The target is gamma-butyrobetaine hydroxylase-like N-terminal domain-containing protein, and the binder is a nanobody. Residues are numbered sequentially along each chain.

Target sequence: MTTSTPNVTDLKLKRKSRILEISFDNGEQYQLTCEMLRVYSPSAEVHGHGNPKLVTHKKNVNITRIEPVGNYAVKIVFDDGHDTGLFSWQVLYDLATHQVELWEKYLARLRAEKASREPLIAMNIKYN
Starting binder sequence: EVQLVESGGGLVQAGGSLRLSCVASGIISPGFLQAWYRQPPGNERDWVATINGRSTTYADSVKGRFTVSRDNAKNTLYLQMNSLEPEDTATYYCWDLLEQIWGQGTLVTVSS

Predicted starting complex, target first:
Amino acid sequence: MTTSTPNVTDLKLKRKSRILEISFDNGEQYQLTCEMLRVYSPSAEVHGHGNPKLVTHKKNVNITRIEPVGNYAVKIVFDDGHDTGLFSWQVLYDLATHQVELWEKYLARLRAEKASREPLIAMNIKYN
Amino acid sequence: EVQLVESGGGLVQAGGSLRLSCVASGIISPGFLQAWYRQPPGNERDWVATINGRSTTYADSVKGRFTVSRDNAKNTLYLQMNSLEPEDTATYYCWDLLEQIWGQGTLVTVSS
Repeated sequence: MTTSTPNVTDLKLKRKSRILEISFDNGEQYQLTCEMLRVYSPSAEVHGHGNPKLVTHKKNVNITRIEPVGNYAVKIVFDDGHDTGLFSWQVLYDLATHQVELWEKYLARLRAEKASREPLIAMNIKYN
Repeated sequence: EVQLVESGGGLVQAGGSLRLSCVASGIISPGFLQAWYRQPPGNERDWVATINGRSTTYADSVKGRFTVSRDNAKNTLYLQMNSLEPEDTATYYCWDLLEQIWGQGTLVTVSS
């Protein structure tokens, strides 16, 4: 009755839709948004001192690079400069298989903290 | 604007079959997570089935009887319902996680 995490066999980045497609050696395949991966990135920036920091304004974030780390993980580099997340096969599988629950939890936290997924709007102010 | 429109509901006798369709209008992300839910009369909306990529999961109450599938070229999500029982009577909704949208629903009535 021992269950082990399946290994990732393929990663396909769909840049236009901002979706990472992940195939596992057990035949399963899932799609995760770049935003989801950014929001739940396993890094010190996200996890803080025991209370995960709320990541905001990442609706349009994209992945610029994916770098293998050994045979058990990838580093994912985002276009907002975040590059400290090491995504093990376990992390990827957990995100993929609990995506609905985790996403609803994130949206609920955004509502509770009155925060937004929308990109920040640049504004130019001119004085004459 | 993305919209989801369900169809294929109707009246069917117990033991029968129906195939529901959910057509997405507008631009959606092919193969991303979509689901079927149902709301029995006077009750809360219950999860039925999920498809993400090529992976599917089912509520215990429908496992082995219902099959979710998707034709990405037609932007259409399907629910094949076999061996229908009166307790399957409900309004069936499709749902898209990425867009956070619901269809308007299609009524399935299973008579004994």

Every structure and every outcome below comes from a model's prediction, not from an experiment.

The first mutant carries Q100N, in the binder's CDR3. Q100 packs against the target's L107, and the mutation keeps the amide but shortens the side chain. The mutant comes out ahead in the prediction and becomes the running best. N100 has no lasting contact with the target, so the contacts don't explain the gain; the lost packing may simply have been worth little.

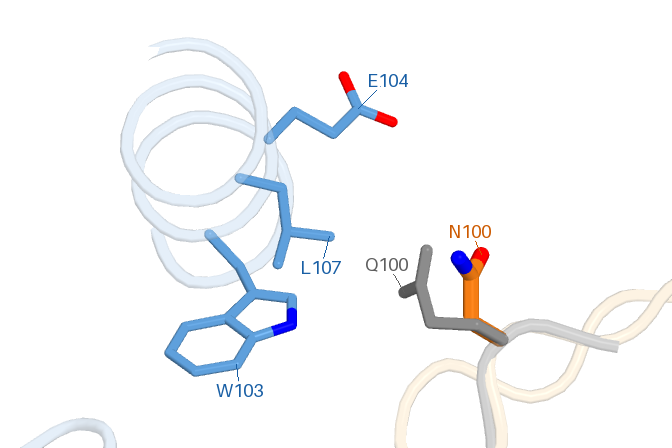
Q100N, with the old side chain in gray, the new one in orange and the target's W103, E104 and L107 in blue. Here and below, any dashes link polar atoms that lie close in one sampled model; some don't hold up in repeat predictions, and the text doesn't count them.

The next mutant combines F32Y in CDR1 with N52Y in CDR2. F32 lies against the target's I19, Q31, L32 and T33, and its backbone hydrogen-bonds to Q31. N52 packs on the target's Y30, and its side chain hydrogen-bonds to the backbone of Q31. This mutant comes out far behind, and the running best stands. The model no longer places the binder with confidence, so there are no new contacts to read. Two added hydroxyls, and much more bulk at 52, may suit this surface poorly, but the pair can't be separated here.

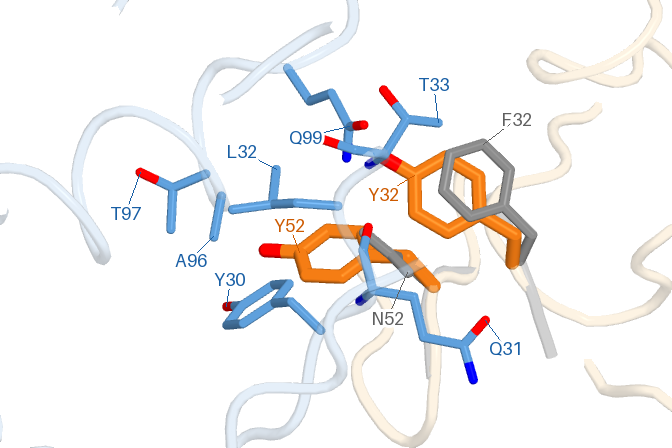
F32Y and N52Y laid onto the earlier design's pose, near the target's Y30, Q31, L32, T33, A96, T97 and Q99.

P30A changes a CDR1 proline that only grazes the target's K14 and Q31. The mutant comes out behind in the prediction and is not carried forward. A30 loses even that light touch, although elsewhere the binder's L33 now packs on the target's Q99 and R54 hydrogen-bonds to Q29. Alanine lacks proline's stiff ring, so a looser CDR1 loop is one possible reason.

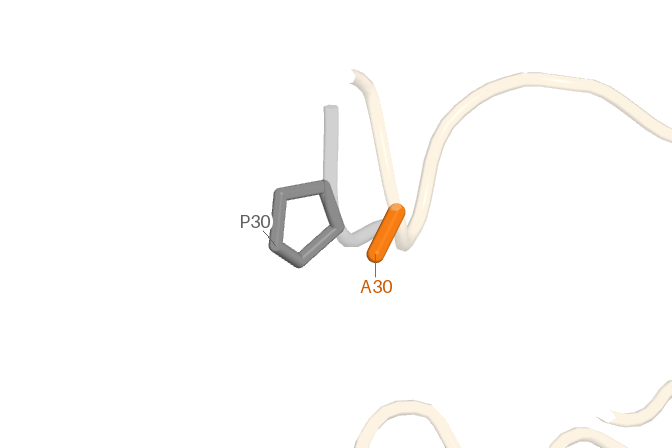
P30A in CDR1, with no target residue close enough to be drawn.

P30S tries a small polar residue at the same spot, where the running best still has the proline with its slight contacts to K14 and Q31. It too comes out behind, and the proline stays. S30 keeps both slight contacts, while L33 gains packing on the target's Q99 and L97 on V100. The contacts therefore don't account for the loss; as with alanine, the missing proline ring is a plausible cause.

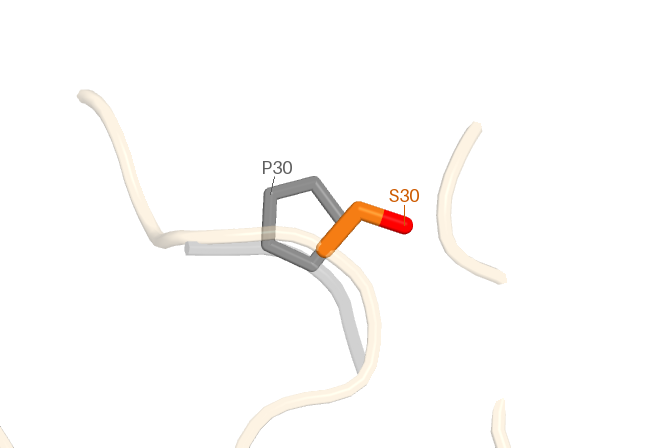
P30S in CDR1, with no target residue close enough to be drawn.

Another double mutant pairs N52G in CDR2 with L98V in CDR3. N52 packs on the target's Y30 and holds the backbone of Q31 through its side chain; L98 makes only light contact with T33. The mutant falls far behind the running best and is dropped. No trustworthy pose emerges. Glycine has no side chain with which to replace the asparagine's hydrogen bond, which could matter, but L98V was changed at the same time and may share the blame.

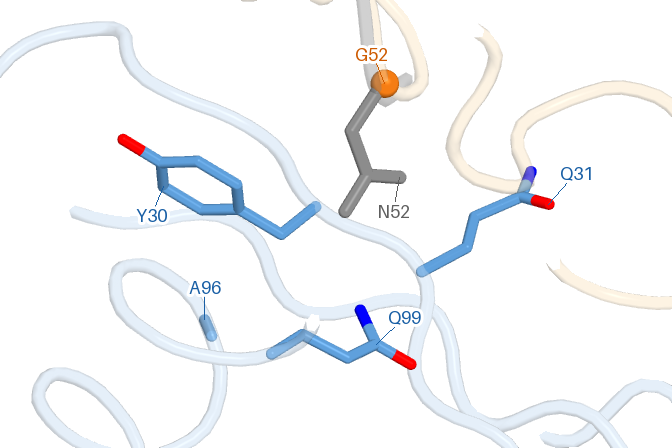
N52G laid onto the earlier design's pose, near the target's Y30, Q31, A96 and Q99.

R54L and S55I, neighbors in CDR2, come next. R54 hydrogen-bonds through its side chain to the backbone of the target's G27 and packs on Q29. S55 hydrogen-bonds through its side chain to the backbone of Q29 and packs on Y30. Together the mutations leave the design far behind, and the running best is unchanged. The binder's placement becomes unreliable. Both new side chains are purely hydrocarbon and can't form the lost hydrogen bonds, a likely reason for the pair's failure, though not one that can be assigned to either position.

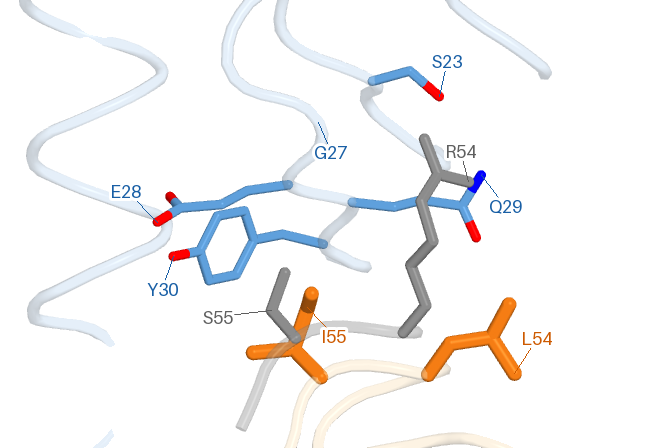
R54L and S55I in CDR2, near the target's S23, G27, E28, Q29 and Y30.

R54K keeps the positive charge at 54, where the arginine bonds to the backbone of the target's G27 and packs on Q29. This mutant comes out behind, though not by a wide margin, and R54 is retained. K54 still packs on Q29, and the two backbones now hydrogen-bond to each other, but the bond to G27 is gone. Charge alone seems not to be enough; arginine's larger, flat end group probably suits this spot better.

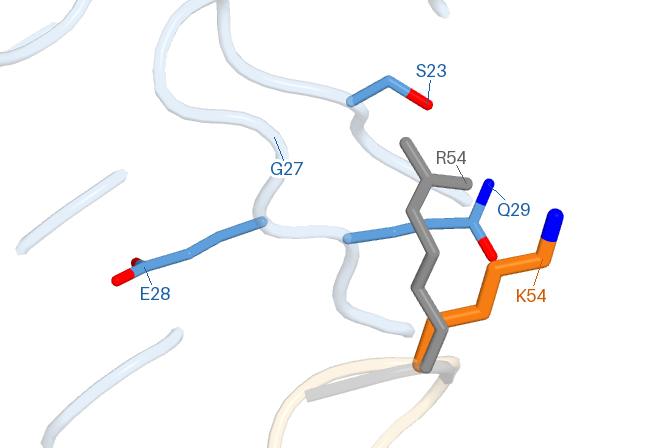
R54K in CDR2, near the target's S23, G27, E28 and Q29.

F32N in CDR1 is paired with E99D in CDR3. F32 packs on the target's I19, Q31, L32 and T33 and makes its backbone hydrogen bond to Q31, whereas E99 has no lasting contact with the target. The result is far behind the running best, which stays in place. Again there is no dependable pose. Swapping a large aromatic ring for a small polar side chain probably costs greasy packing, yet E99D came along too, so the loss can't be pinned firmly on 32.

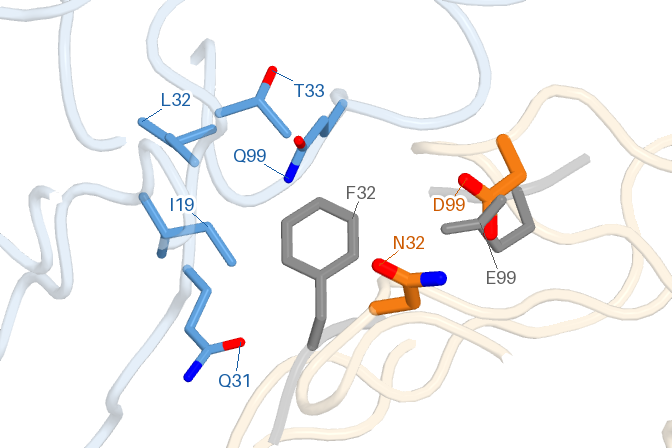
F32N and E99D, near the target's I19, Q31, L32, T33 and Q99.

L98G strips the side chain from a CDR3 leucine whose only contact is a light one with the target's T33. The mutant comes out far behind in the prediction, and the leucine remains. The model can't settle on where the binder sits. So slight a contact hardly explains so large a drop; glycine's extra flexibility may unsettle the CDR3 loop.

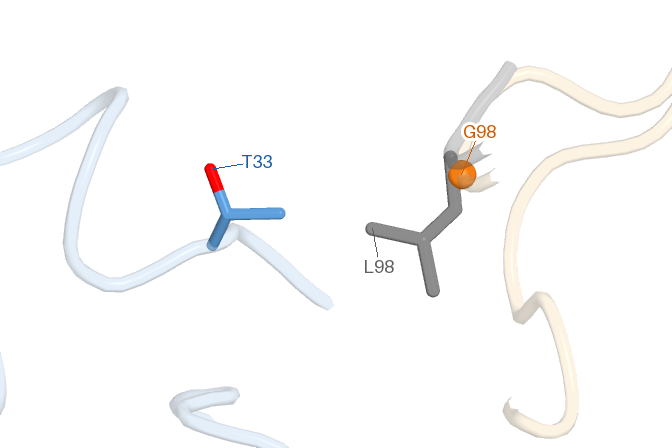
L98G laid onto the earlier design's pose, near the target's T33.

L33W in CDR1 and L97I in CDR3 are tested together. L33 packs on the target's V100, and L97 on Q99 and W103, all on one helix. The double mutant lands far behind and is not kept. Confidence in the pose is lost. Tryptophan may be too large for the space beside V100, while isoleucine is close to leucine in size but different in shape; the test doesn't say which change does the harm.

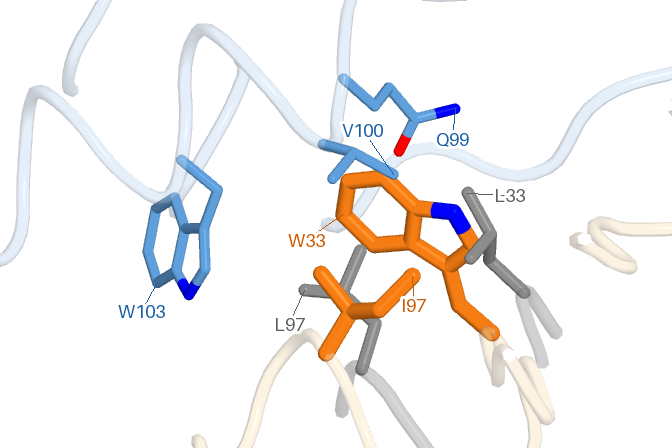
L33W and L97I, near the target's Q99, V100 and W103.

L97F puts an aromatic ring at 97 in CDR3, where the leucine packs on the target's Q99 and W103. This mutant comes out ahead in the prediction and is the new running best. F97 keeps both contacts and adds V100. The larger, flat ring probably covers more of this partly greasy helix than leucine does.

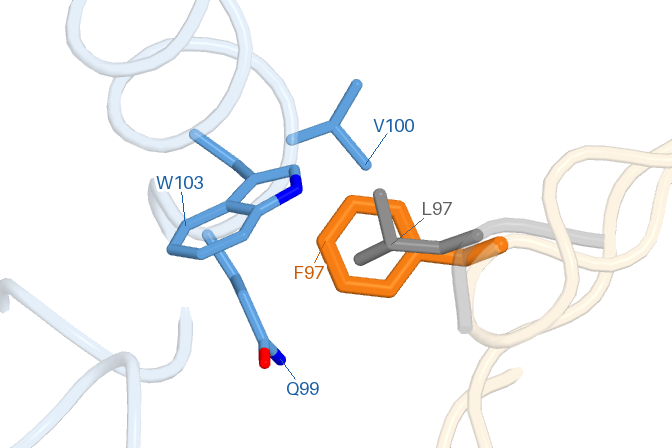
L97F in CDR3, near the target's Q99, V100 and W103.

S55H replaces the CDR2 serine that hydrogen-bonds through its side chain to the backbone of the target's Q29 and packs on Y30. It comes out far behind, so S55 stays. No reliable pose is found. Histidine can form hydrogen bonds as well, which makes its greater bulk the more likely problem.

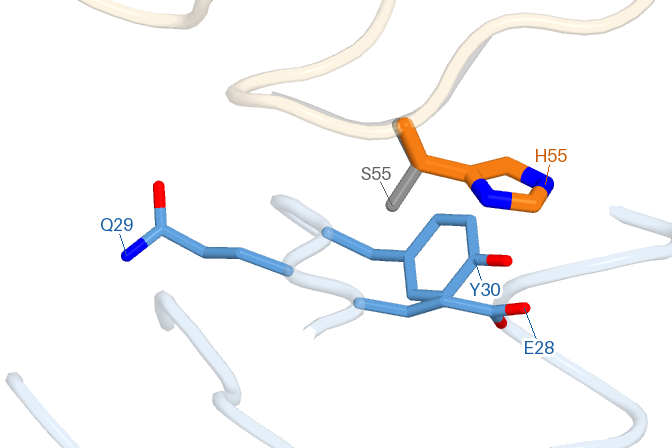
S55H laid onto the earlier design's pose, near the target's E28, Q29 and Y30.

L98R and E99S alter two adjacent CDR3 residues. L98 lightly touches the target's I19 and T33; E99 has no lasting contact. The mutant comes out ahead and becomes the running best, both mutations included. R98 now hydrogen-bonds through its side chain to the backbone of S17 and packs on I19. S99 still contacts nothing steadily, while the binder's F32 gains packing on Q99. Arginine's long, polar side chain offers a plausible reason, but removing the negative charge at 99 could also contribute.

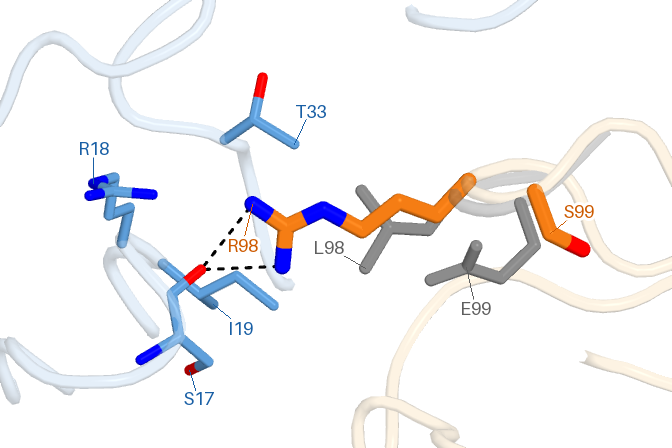
L98R and E99S in CDR3, near the target's S17, R18, I19 and T33.

F32L and L33Y change neighboring CDR1 residues. F32 packs on the target's I19, Q31, L32, T33 and Q99, with its backbone bonded to Q31; L33 packs on V100. The mutant comes out far behind, and the running best holds. The model gives no firm placement. Leucine keeps 32 greasy but gives up the aromatic ring, and tyrosine brings bulk and a hydroxyl to 33; either could be at fault.

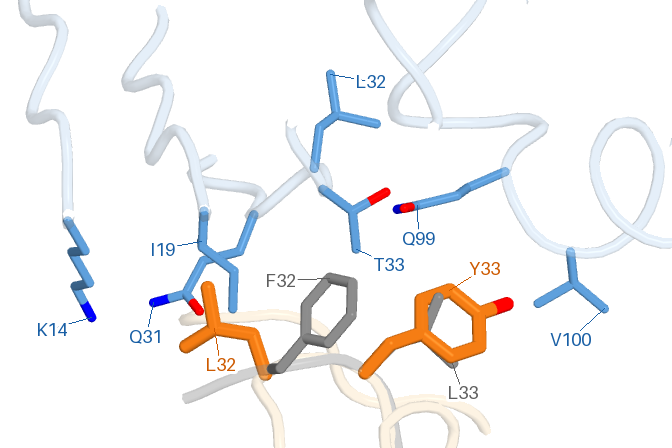
F32L and L33Y laid onto the earlier design's pose, near the target's K14, I19, Q31, L32, T33, Q99 and V100.

R98Y replaces the arginine that bonds to the backbone of the target's S17 and packs on I19. The mutant comes out far behind in the prediction, and R98 is kept. Y98 makes plenty of contacts, packing on T33, Q99 and W103 and hydrogen-bonding to Q99. Meanwhile, P30 gains packing on I19 and R54 a bond to Q29, but F32's backbone bond to Q31, R54's bond to the backbone of G27 and W95's packing on V100 all disappear. Tyrosine's different size and lack of charge seem to pull the interface into a poorer arrangement.

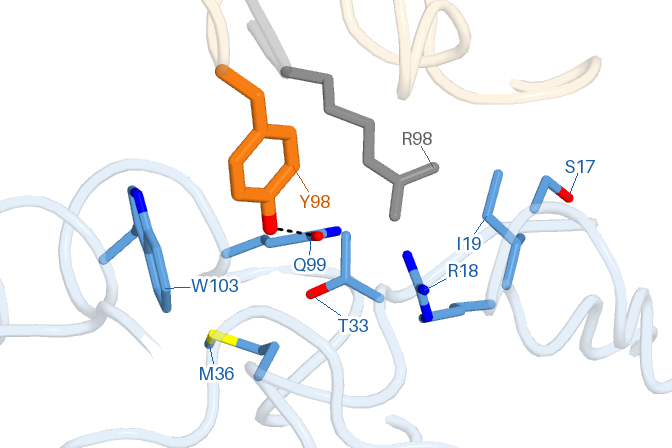
R98Y in CDR3, near the target's S17, R18, I19, T33, M36, Q99 and W103.

N52Y is now tested alone. N52 packs on the target's Y30 and hydrogen-bonds through its side chain to the backbone of Q31. The mutant comes out far behind, and the asparagine stays. The predicted pose can't be relied on. Tyrosine is probably too bulky for a place that suits a compact amide.

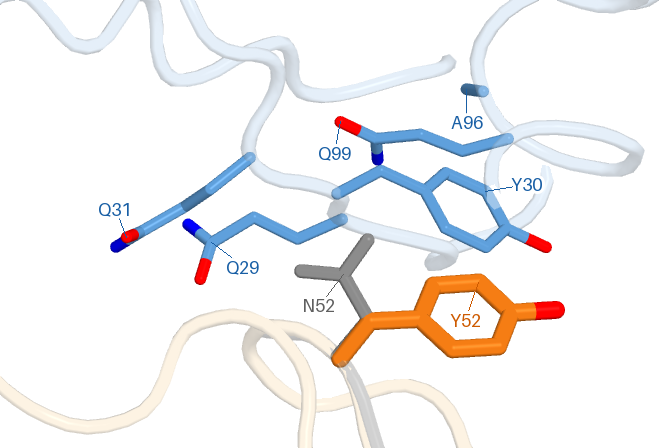
N52Y laid onto the earlier design's pose, near the target's Q29, Y30, Q31, A96 and Q99.

S55Q lengthens the CDR2 serine, which bonds to the backbone of the target's Q29 and packs on Y30. This mutant, too, comes out far behind and is set aside. Q55 packs on E28, Q29 and Y30, but the serine's hydrogen bond is lost. R54 also trades its backbone-directed bonds to G27 and Q29 for one to Q29's side chain, and F32 leaves Q99 as L33 reaches it. The longer side chain probably crowds out serine's close fit.

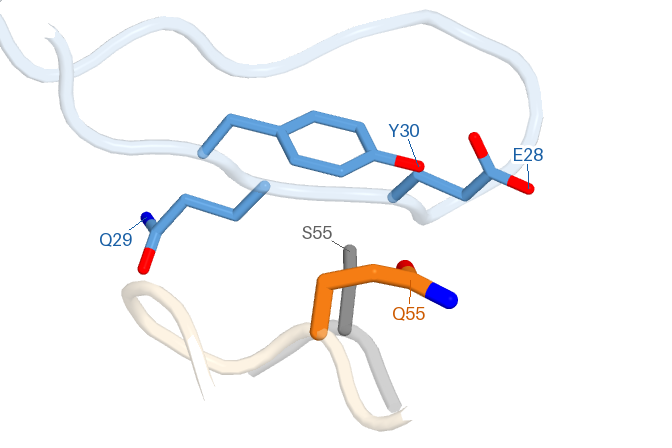
S55Q in CDR2, near the target's E28, Q29 and Y30.

The last mutant joins S29Q in CDR1 with W95Y in CDR3. S29 lightly touches the target's I19, and W95 packs on V100. It comes out far behind, so the running best is unchanged. Q29 of the binder now brushes S17 and Y95 only grazes L107. F32 and F97 lose their packing on Q99, and R98 its packing on I19, while L33 gains Q99 and T50 gains V100. Tyrosine's smaller ring may fill the space near V100 less well, but S29Q is not ruled out as a cause.

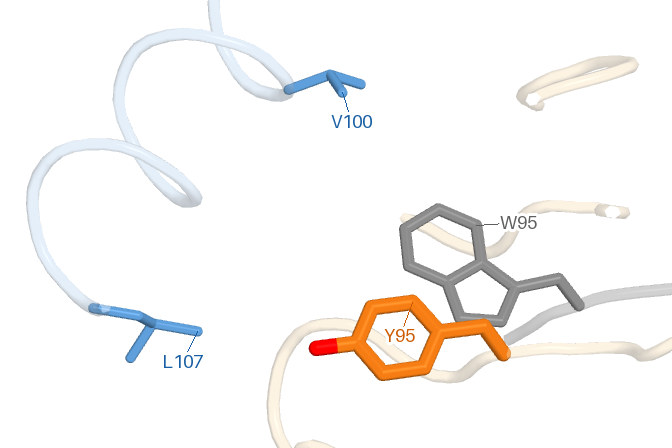
W95Y in CDR3, near the target's V100 and L107.

The overall best is therefore the mutant that added L98R and E99S, carrying Q100N, L97F, L98R and E99S together. It comes out far ahead of the starting design in the prediction, with a confidently modelled interface.

Final binder sequence: EVQLVESGGGLVQAGGSLRLSCVASGIISPGFLQAWYRQPPGNERDWVATINGRSTTYADSVKGRFTVSRDNAKNTLYLQMNSLEPEDTATYYCWDFRSNIWGQGTLVTVSS

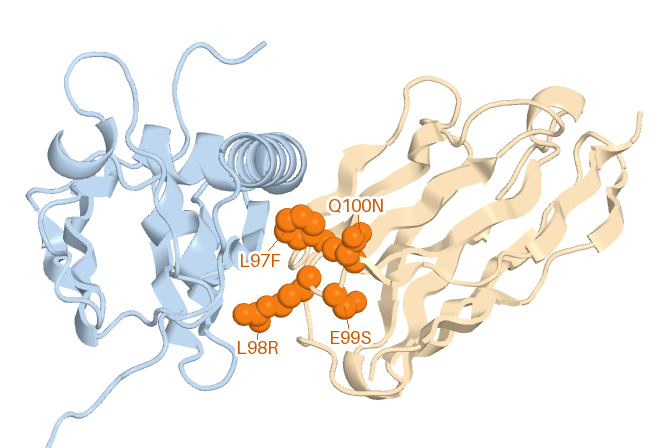
The whole final complex, with the target in pale blue, the binder in pale orange and the side chains that differ from the start as orange spheres.

What the predictions favor for this target is a greasy, aromatic patch flanked by precise polar contacts. Against the helix bearing Q99, V100 and W103, position 97 wants a large aromatic: phenylalanine beats leucine in a clean test. W95 and L33 also pack on V100 and are best left alone, though their replacements were tried only in pairs. F32 spans the helix and the strand residues I19 and Q31 to T33; tyrosine, asparagine and leucine all accompany large losses there, again only in pairs.

Along the strand from G27 to Q31, CDR2 needs compact or well-matched polar side chains. Keep N52, since tyrosine alone fails badly; keep S55, since histidine and glutamine each do too; and keep R54, since even lysine falls behind. P30 is worth keeping despite its modest contacts. At 98, arginine reaches S17 and I19 and is strongly preferred to tyrosine, although its gain over leucine arrived together with E99S. Avoid glycine at 98, and avoid adding tyrosine for its contacts alone: at 98 it makes many and still comes out far behind.